Researcher: How does a nanobody hold on to a largely helical surface where greasy side chains lie among acidic and basic ones? That is the problem posed by this site on the DNA-binding protein YbaB from Schaalia hyovaginalis.

The target sequence, possibly a single domain, is: MTSEAAMAQIRRIEEQVAQANQRADLMKSFQQRVEELRGTATSQRREVSVQVDSGGRLTDVEFTAGFAKLSTQEMADVFLRTLAAARKDAAATARILAIDTFGEDSPVTEQLLAAYERTMPAAPEETGAPPKNRGPILRREL

The starting nanobody is: EVQLVESGGGVVQPGGSLRLSCVASRIILSDYAVAWYRQTPGNQRDWLATILPNGRTLYADSVKGRFTVSRDNAKNTVYLQMNSLRPEDTALYYCRDFDNNYWGQGTLVTVSS

Predicted starting complex, target first:
Amino acid sequence: MTSEAAMAQIRRIEEQVAQANQRADLMKSFQQRVEELRGTATSQRREVSVQVDSGGRLTDVEFTAGFAKLSTQEMADVFLRTLAAARKDAAATARILAIDTFGEDSPVTEQLLAAYERTMPAAPEETGAPPKNRGPILRREL
Amino acid sequence: EVQLVESGGGVVQPGGSLRLSCVASRIILSDYAVAWYRQTPGNQRDWLATILPNGRTLYADSVKGRFTVSRDNAKNTVYLQMNSLRPEDTALYYCRDFDNNYWGQGTLVTVSS
């Protein structure tokens, strides 16, 4: 092996290490932004507002006087729709963060979003869980 | 058929301002994440800004502080306000329905003396 060939190989390895470090820094930045991510939604008539974390876990709920005017079935329906919308907001935010971090057409972006979507619909953690005013009979005539 | 139509492009001097509009037919834009992109010849489209259904906005670092995305629900229109424009902002600007992956045809912005 010539001295020139050895030095060229060392430079290639150094370039590969630098590229790997850059990718690791971008991944760490993305993971931190996703951990801080919150999805939010408010119902059309502002009866309820919902906040979820990056895993779709409920972290806050706010009800208004308008919510108290709904029937119990309407309360359940508007809450579940608003929760679904908050989860959709979290997912859209995560997609945008990946695009901002890695680029629109990056294979890394596609792989991260596919992995995130597989785990996002998991049952949300019960932090700020819906009130126990909802049961199987809420959707049926008694 | 869903259609997104951008407008408001034109020629502007460096340091100037321009407001782009994106109007949709057959969908309510406030139900979806709507994004602005731009493209220069020979390059991929670059994401610039997004407004989410809840009204939250996100921006690429390259345009933070200069560009503002907003929405007028009564007009079913999303705007991109562009301030402090520079020659490198010259591009074809697109709006995109992020959720359904619809794109407009684009509006040309030229920044030159």
């Amino acid at each position: 092996m010539t001295s020139e060939a050895a030095m060229a190989q060392i430079r290639r390895i150094e370039e590969q290490v630098a590229q790997a470090n850059q990718r690791a820094d971008l991944m760490k930045s993305f993971q931190q932004r996703v951990e801080e991510l919150r999805g939010t939604a408010t119902s059309q008539r502002r009866e309820v507002s919902v906040q979820v974390d990056s895993g779709g876990r409920l972290t806050d709920v706010e009800f208004t006087a308008g919510f108290a005017k709904l029937s119990t079935q309407e309360m359940a329906d508007v809450f579940l729709r608003t929760l679904a919308a908050a989860r959709k907001d979290a997912a859209a935010t995560a997609r945008i963060l990946a695009i901002d971090t890695f680029g629109e057409d990056s294979p890394v972006t596609e792989q991260l979003l596919a992995a995130y979507e597989r785990t996002m619909p998991a049952a949300p953690e019960e932090t700020g869980a819906p009130p126990k005013n909802r049961g199987p009979i809420l959707r049926r005539e008694l | 058929e869903v259609q997104l139509v951008e407008s408001g492009g034109g020629v502007v001097q460096p340091g100037g301002s321009l407001r782009l509009s994106c109007v949709a037919s057959r969908i309510i834009l406030s139900d979806y994440a709507v994004a602005w992109y731009r493209q220069t010849p020979g390059n991929q489209r670059d994401w610039l800004a997004t407004i989410l259904p809840n009204g939250r906005t996100l921006y690429a670092d390259s345009v933070k502080g200069r560009f503002t995305v907003s929405r007028d629900n009564a007009k079913n229109t999303v705007y991109l306000q562009m301030n402090s424009l520079r020659p490198e902002d010259t591009a074809l600007y697109y709006c995109r329905d992020f959720d359904n992956n619809y794109w407009g045809q684009g509006t040309l912005v030229t920044v030159s003396s």

Modeller: It has to cover the nonpolar patch while finding partners for the charges around it. All structures and outcomes here come from computation, not measurement. Residues are numbered sequentially along each chain, with no antibody scheme.

Researcher: The first mutant is N54D/Y59G, in the binder's CDR2. N54 hydrogen-bonds to target T40 and D89, while Y59 has no steady contact.

Modeller: It ranks far worse than the start and has no reliable pose. Aspartate cannot donate hydrogen bonds as the amide does and may repel D89, though the glycine could also contribute.

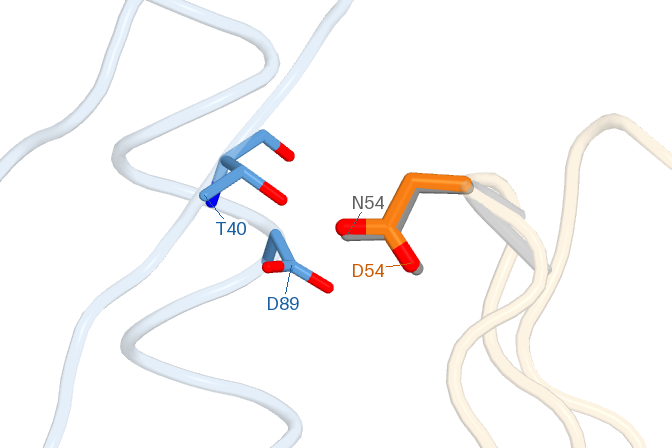
N54D laid onto the earlier pose near T40 and D89, with the old side chain gray, the new one orange and target residues blue. Each close-up shows one of several predicted models, with close polar atoms joined by dashes; a bond that most other predictions lack is treated as absent in the text.

Researcher: What about R96M in CDR3? Binder R96 forms a salt bridge with target E104 but lies close to the like-charged target R95.

Modeller: The mutant ranks far worse, and its placement is uncertain. The salt bridge probably matters more than any relief from repulsion.

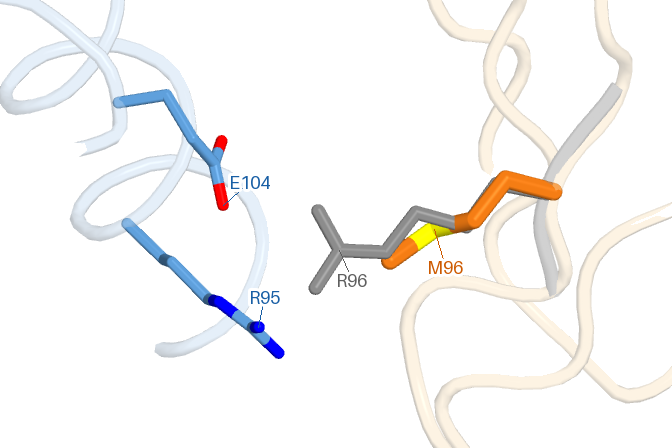
R96M overlaid on the earlier pose, beside target R95 and E104.

Researcher: And N54D/Y59K, again changing the partner of target T40 and D89 along with the noncontacting Y59?

Modeller: Far worse, with no dependable pose. N54D is common to both double mutants, which casts suspicion on it without isolating it.

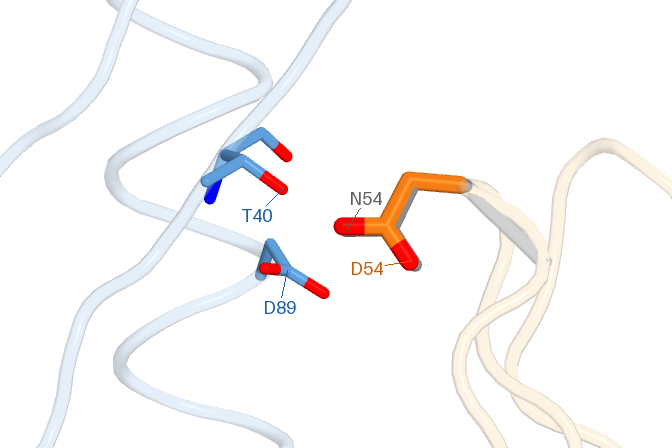
N54D superposed on the earlier pose, with target T40 and D89.

Researcher: N54K/L58W replaces that same asparagine and a CDR2 leucine resting on target T93 and I96.

Modeller: This ranks far worse too, and no clear binding mode emerges. Lysine could complement D89 but may be too long for the amide's bonds, or tryptophan may crowd the helix.

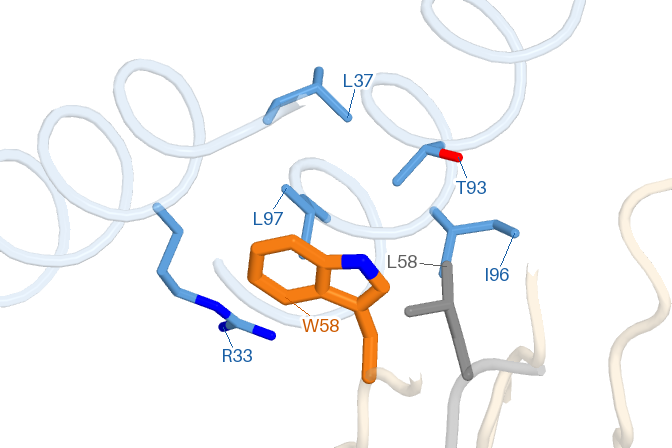
L58W among target R33, L37, T93, I96 and L97.

Researcher: Take T50Q/L52T in CDR2. T50 lies against target I96, and L52 only grazes target D89, A92, T93 and I96.

Modeller: The pair ranks far worse and cannot be placed with confidence. Both substitutions add polarity facing a mostly nonpolar patch, and either could be responsible.

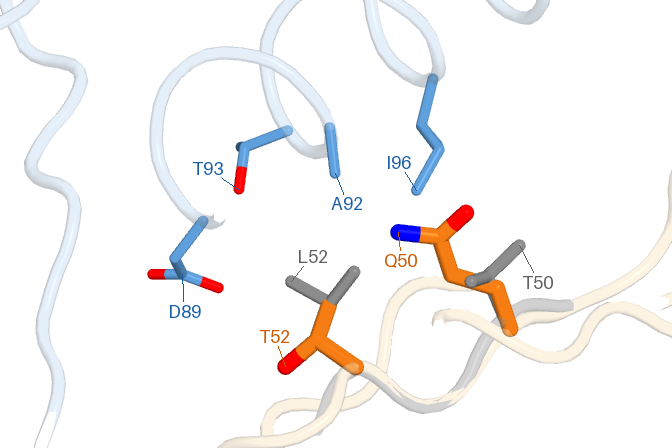
T50Q and L52T on the earlier pose, near target D89, A92, T93 and I96.

Researcher: How does T50M alone do, at that contact with target I96?

Modeller: It ranks far worse, again without a trustworthy pose. Methionine is nonpolar but, like glutamine, longer than threonine, so space may be the limit.

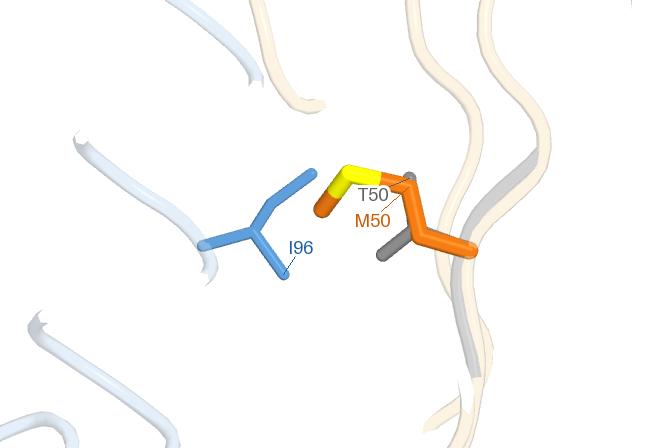
T50M laid onto the earlier pose beside target I96.

Researcher: And L52F, at the leucine that skims the target helix from D89 to I96?

Modeller: That ranks better and becomes the best design so far. F52 packs against target A92, T93 and I96, apparently filling space that leucine leaves open. Binder D99 also gains contact with target K88.

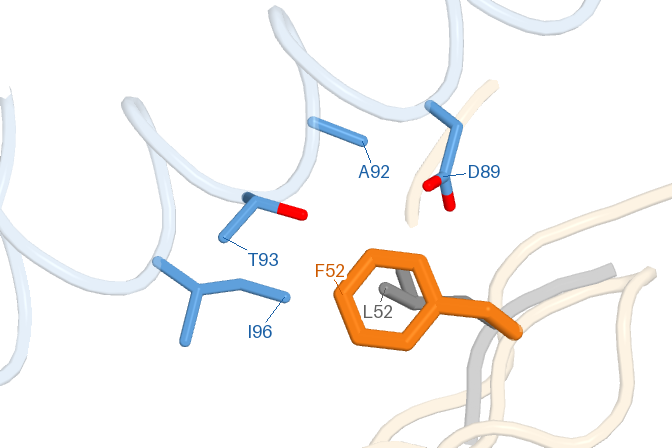
L52F with target D89, A92, T93 and I96.

Researcher: On that design, R56L changes a CDR2 arginine that forms a salt bridge with target D89 and a hydrogen bond with T93.

Modeller: The ranking is far worse, and the pose becomes uncertain. Leucine can make neither interaction, which likely explains it.

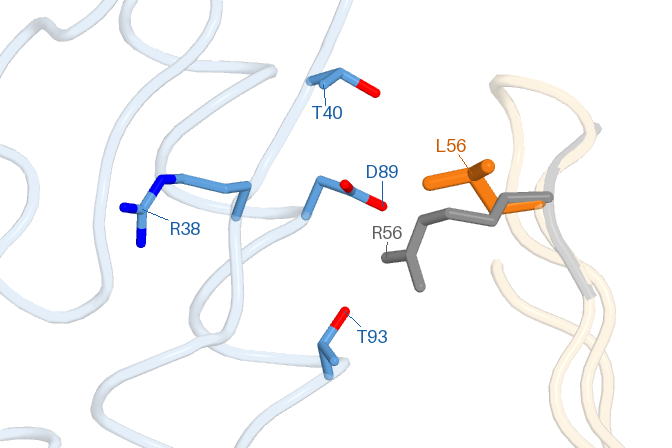
R56L overlaid on the earlier pose, near target R38, T40, D89 and T93.

Researcher: What of N100R, at a CDR3 position with no lasting target contact?

Modeller: It ranks worse. The arginine finds no steady partner either, so the contacts leave the drop unexplained.

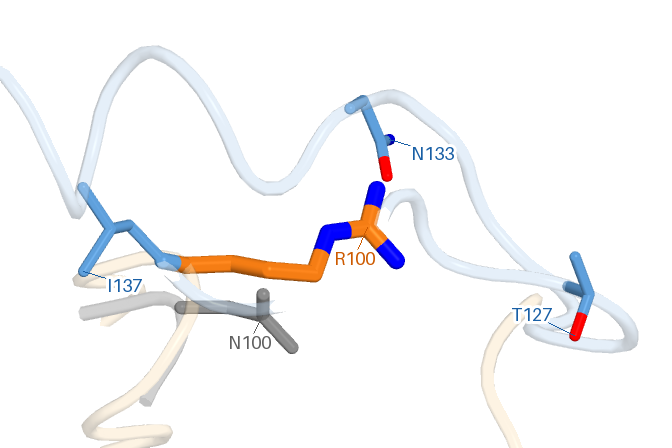
N100R with target T127, N133 and I137.

Researcher: R56K returns to the arginine bonded to target D89 and T93.

Modeller: This mutant ranks worse, though by less than R56L. Lysine keeps both bonds, but binder D99 loses its packing against target K88. Arginine's broader charged group may hold the geometry better.

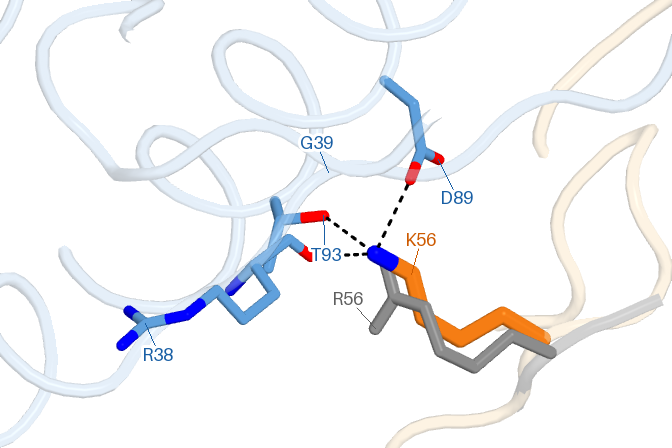
R56K near target R38, G39, D89 and T93.

Researcher: And R96H, at the binder arginine paired with target E104 and near R95?

Modeller: Far worse, with no convincing placement. Histidine is shorter and mostly neutral, so it probably cannot sustain the salt bridge.

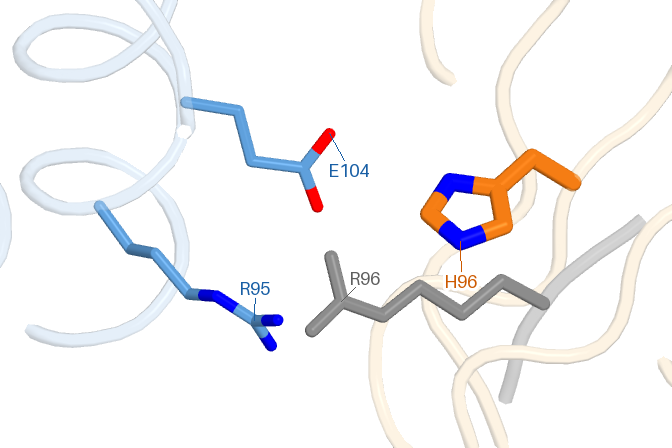
R96H beside target R95 and E104.

Researcher: Consider Y32N/N101D. Y32 in CDR1 just brushes target K88, and N101 in CDR3 has no steady contact.

Modeller: Together they rank better, and both enter the best design so far. N32 still only brushes K88, D101 has no steady partner, and binder L58 loses its packing on target I96. These contacts do not explain the gain, and neither substitution can be credited alone.

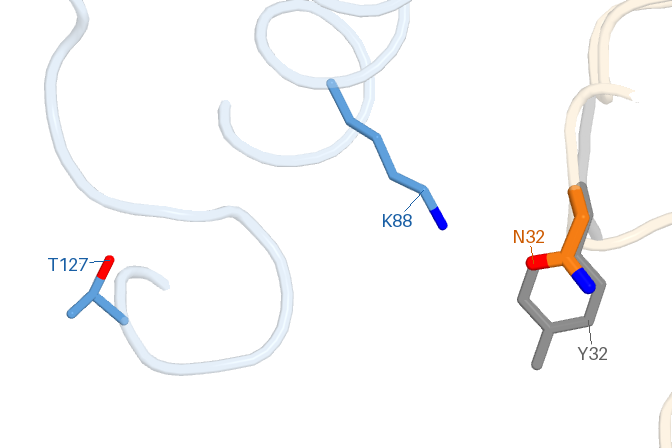
Y32N with target K88 and T127.

Researcher: F98L changes the CDR3 ring that lies against target R95, I96 and I99.

Modeller: It ranks about the same and is not kept. L98 packs only on I96, with a backbone hydrogen bond to R95. Binder L58 regains target I96, while binder D99 loses its packing and salt bridge with target K88, so gains and losses may offset each other.

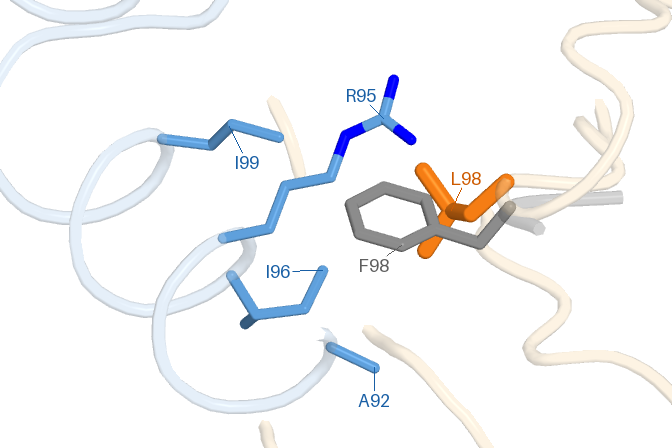
F98L facing target A92, R95, I96 and I99.

Researcher: What about P53V, at a CDR2 proline with no steady hold on the target?

Modeller: The mutant ranks better and is now the best design so far. Valine makes no steady contact either, but the pose shifts. Removing proline's backbone constraint may let the loop settle differently.

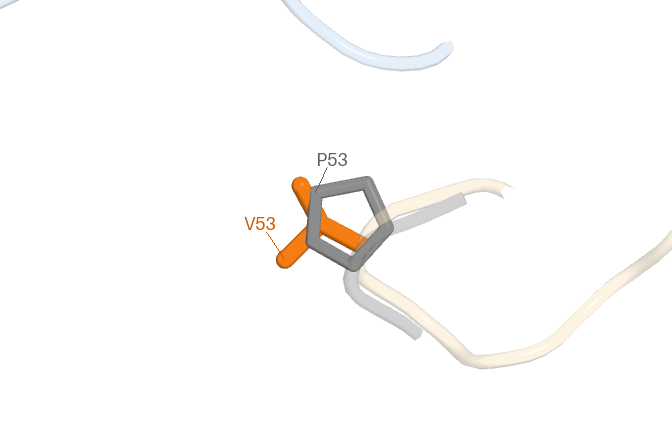
P53V, with no target residue close enough to be drawn.

Researcher: R56I/F98L alters the partner of target D89 and T93, plus the residue that packs on target R95, I96 and I99 and bonds to R95 through its backbone.

Modeller: It ranks far worse. The nanobody takes a different pose, with I56 on target A115 and Y116 and L98 on target M27. Since F98L alone makes little difference on the preceding design, losing the charge at 56 is the likelier cause.

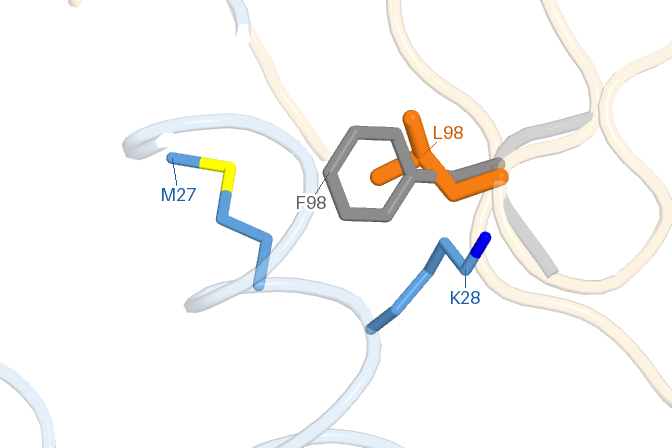
F98L near target M27 and K28, with the old binder laid onto the new pose.

Researcher: And F52L/F98L? Binder F52 covers target A92, T93 and I96, and F98 covers target R95, I96 and I99.

Modeller: That ranks worse, and the pose shifts. L52 only grazes the helix, L98 keeps the backbone bond but packs on I96 alone, and binder D99 stops packing on target K88. Two smaller side chains probably leave the patch poorly covered.

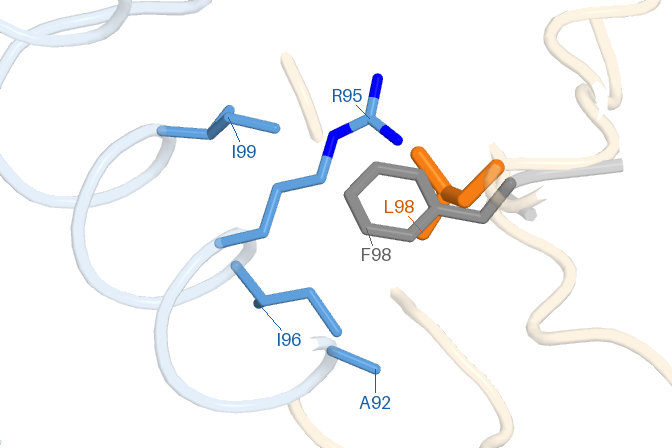
F98L alongside target A92, R95, I96 and I99.

Researcher: F98Y/D99G changes that same F98 on target R95, I96 and I99, and the neighbouring binder aspartate, which packs against target K88 and forms a salt bridge with it.

Modeller: The result ranks far worse, with no reliable pose. Burying a hydroxyl, losing the salt bridge or loosening the loop with glycine could each be to blame.

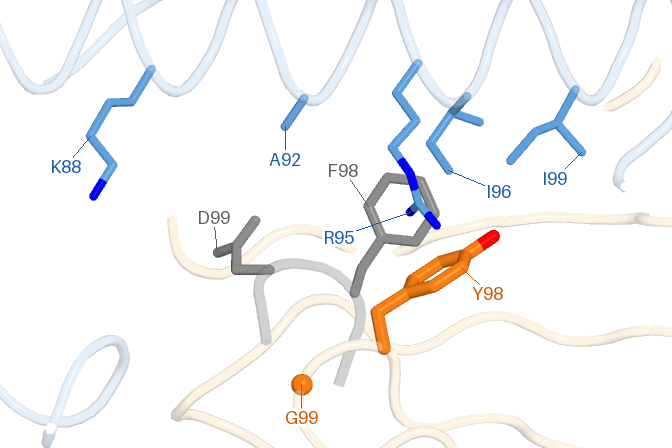
F98Y and D99G near target K88, A92, R95, I96 and I99.

Researcher: What does R96Y do at the salt bridge to target E104, next to target R95?

Modeller: It ranks far worse and leaves the pose unresolved. Like methionine and histidine, tyrosine offers no dependable positive charge, which E104 appears to need.

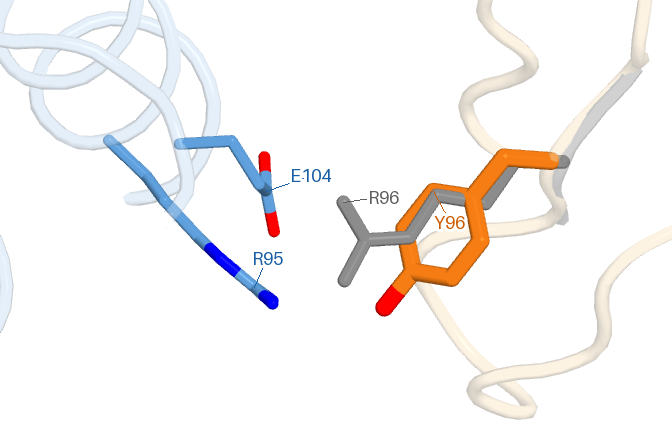
R96Y superposed on the earlier pose, with target R95 and E104.

Researcher: Which design comes out best overall?

Modeller: The one carrying Y32N/L52F/P53V/N101D. It ranks far better than the start, with a confidently predicted interface.

Its sequence is: EVQLVESGGGVVQPGGSLRLSCVASRIILSDNAVAWYRQTPGNQRDWLATIFVNGRTLYADSVKGRFTVSRDNAKNTVYLQMNSLRPEDTALYYCRDFDNDYWGQGTLVTVSS

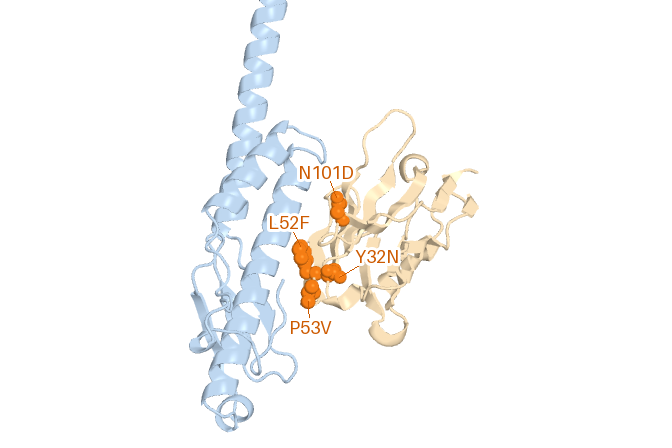
The final complex, with the target pale blue, the binder pale orange and side chains that differ from the start as orange spheres.

Researcher: So what does this target want from a binder?

Modeller: The predictions favor nonpolar cover for the helix around target I96, supplied by binder W47, T50, F52 and F98. Position 52 does better with phenylalanine than leucine, 50 seems to need a short side chain, and 98 can tolerate leucine while F52 is present.

Around that patch, they favor arginine at binder 96 for target E104, and arginine over lysine at 56 for target D89 and T93. Binder N54 bonds to target T40 and D89, and binder D99 pairs with target K88, so both look worth keeping, though neither is changed alone. In the framework, Y37 bonds to target E104 and Q44 rests on target D105. Valine at 53 and the N32/D101 pair are favored without clear contacts to explain why.

The predictions argue against uncharged replacements at binder 56 or 96, longer side chains at 50, arginine at 100, and shrinking both phenylalanines at once.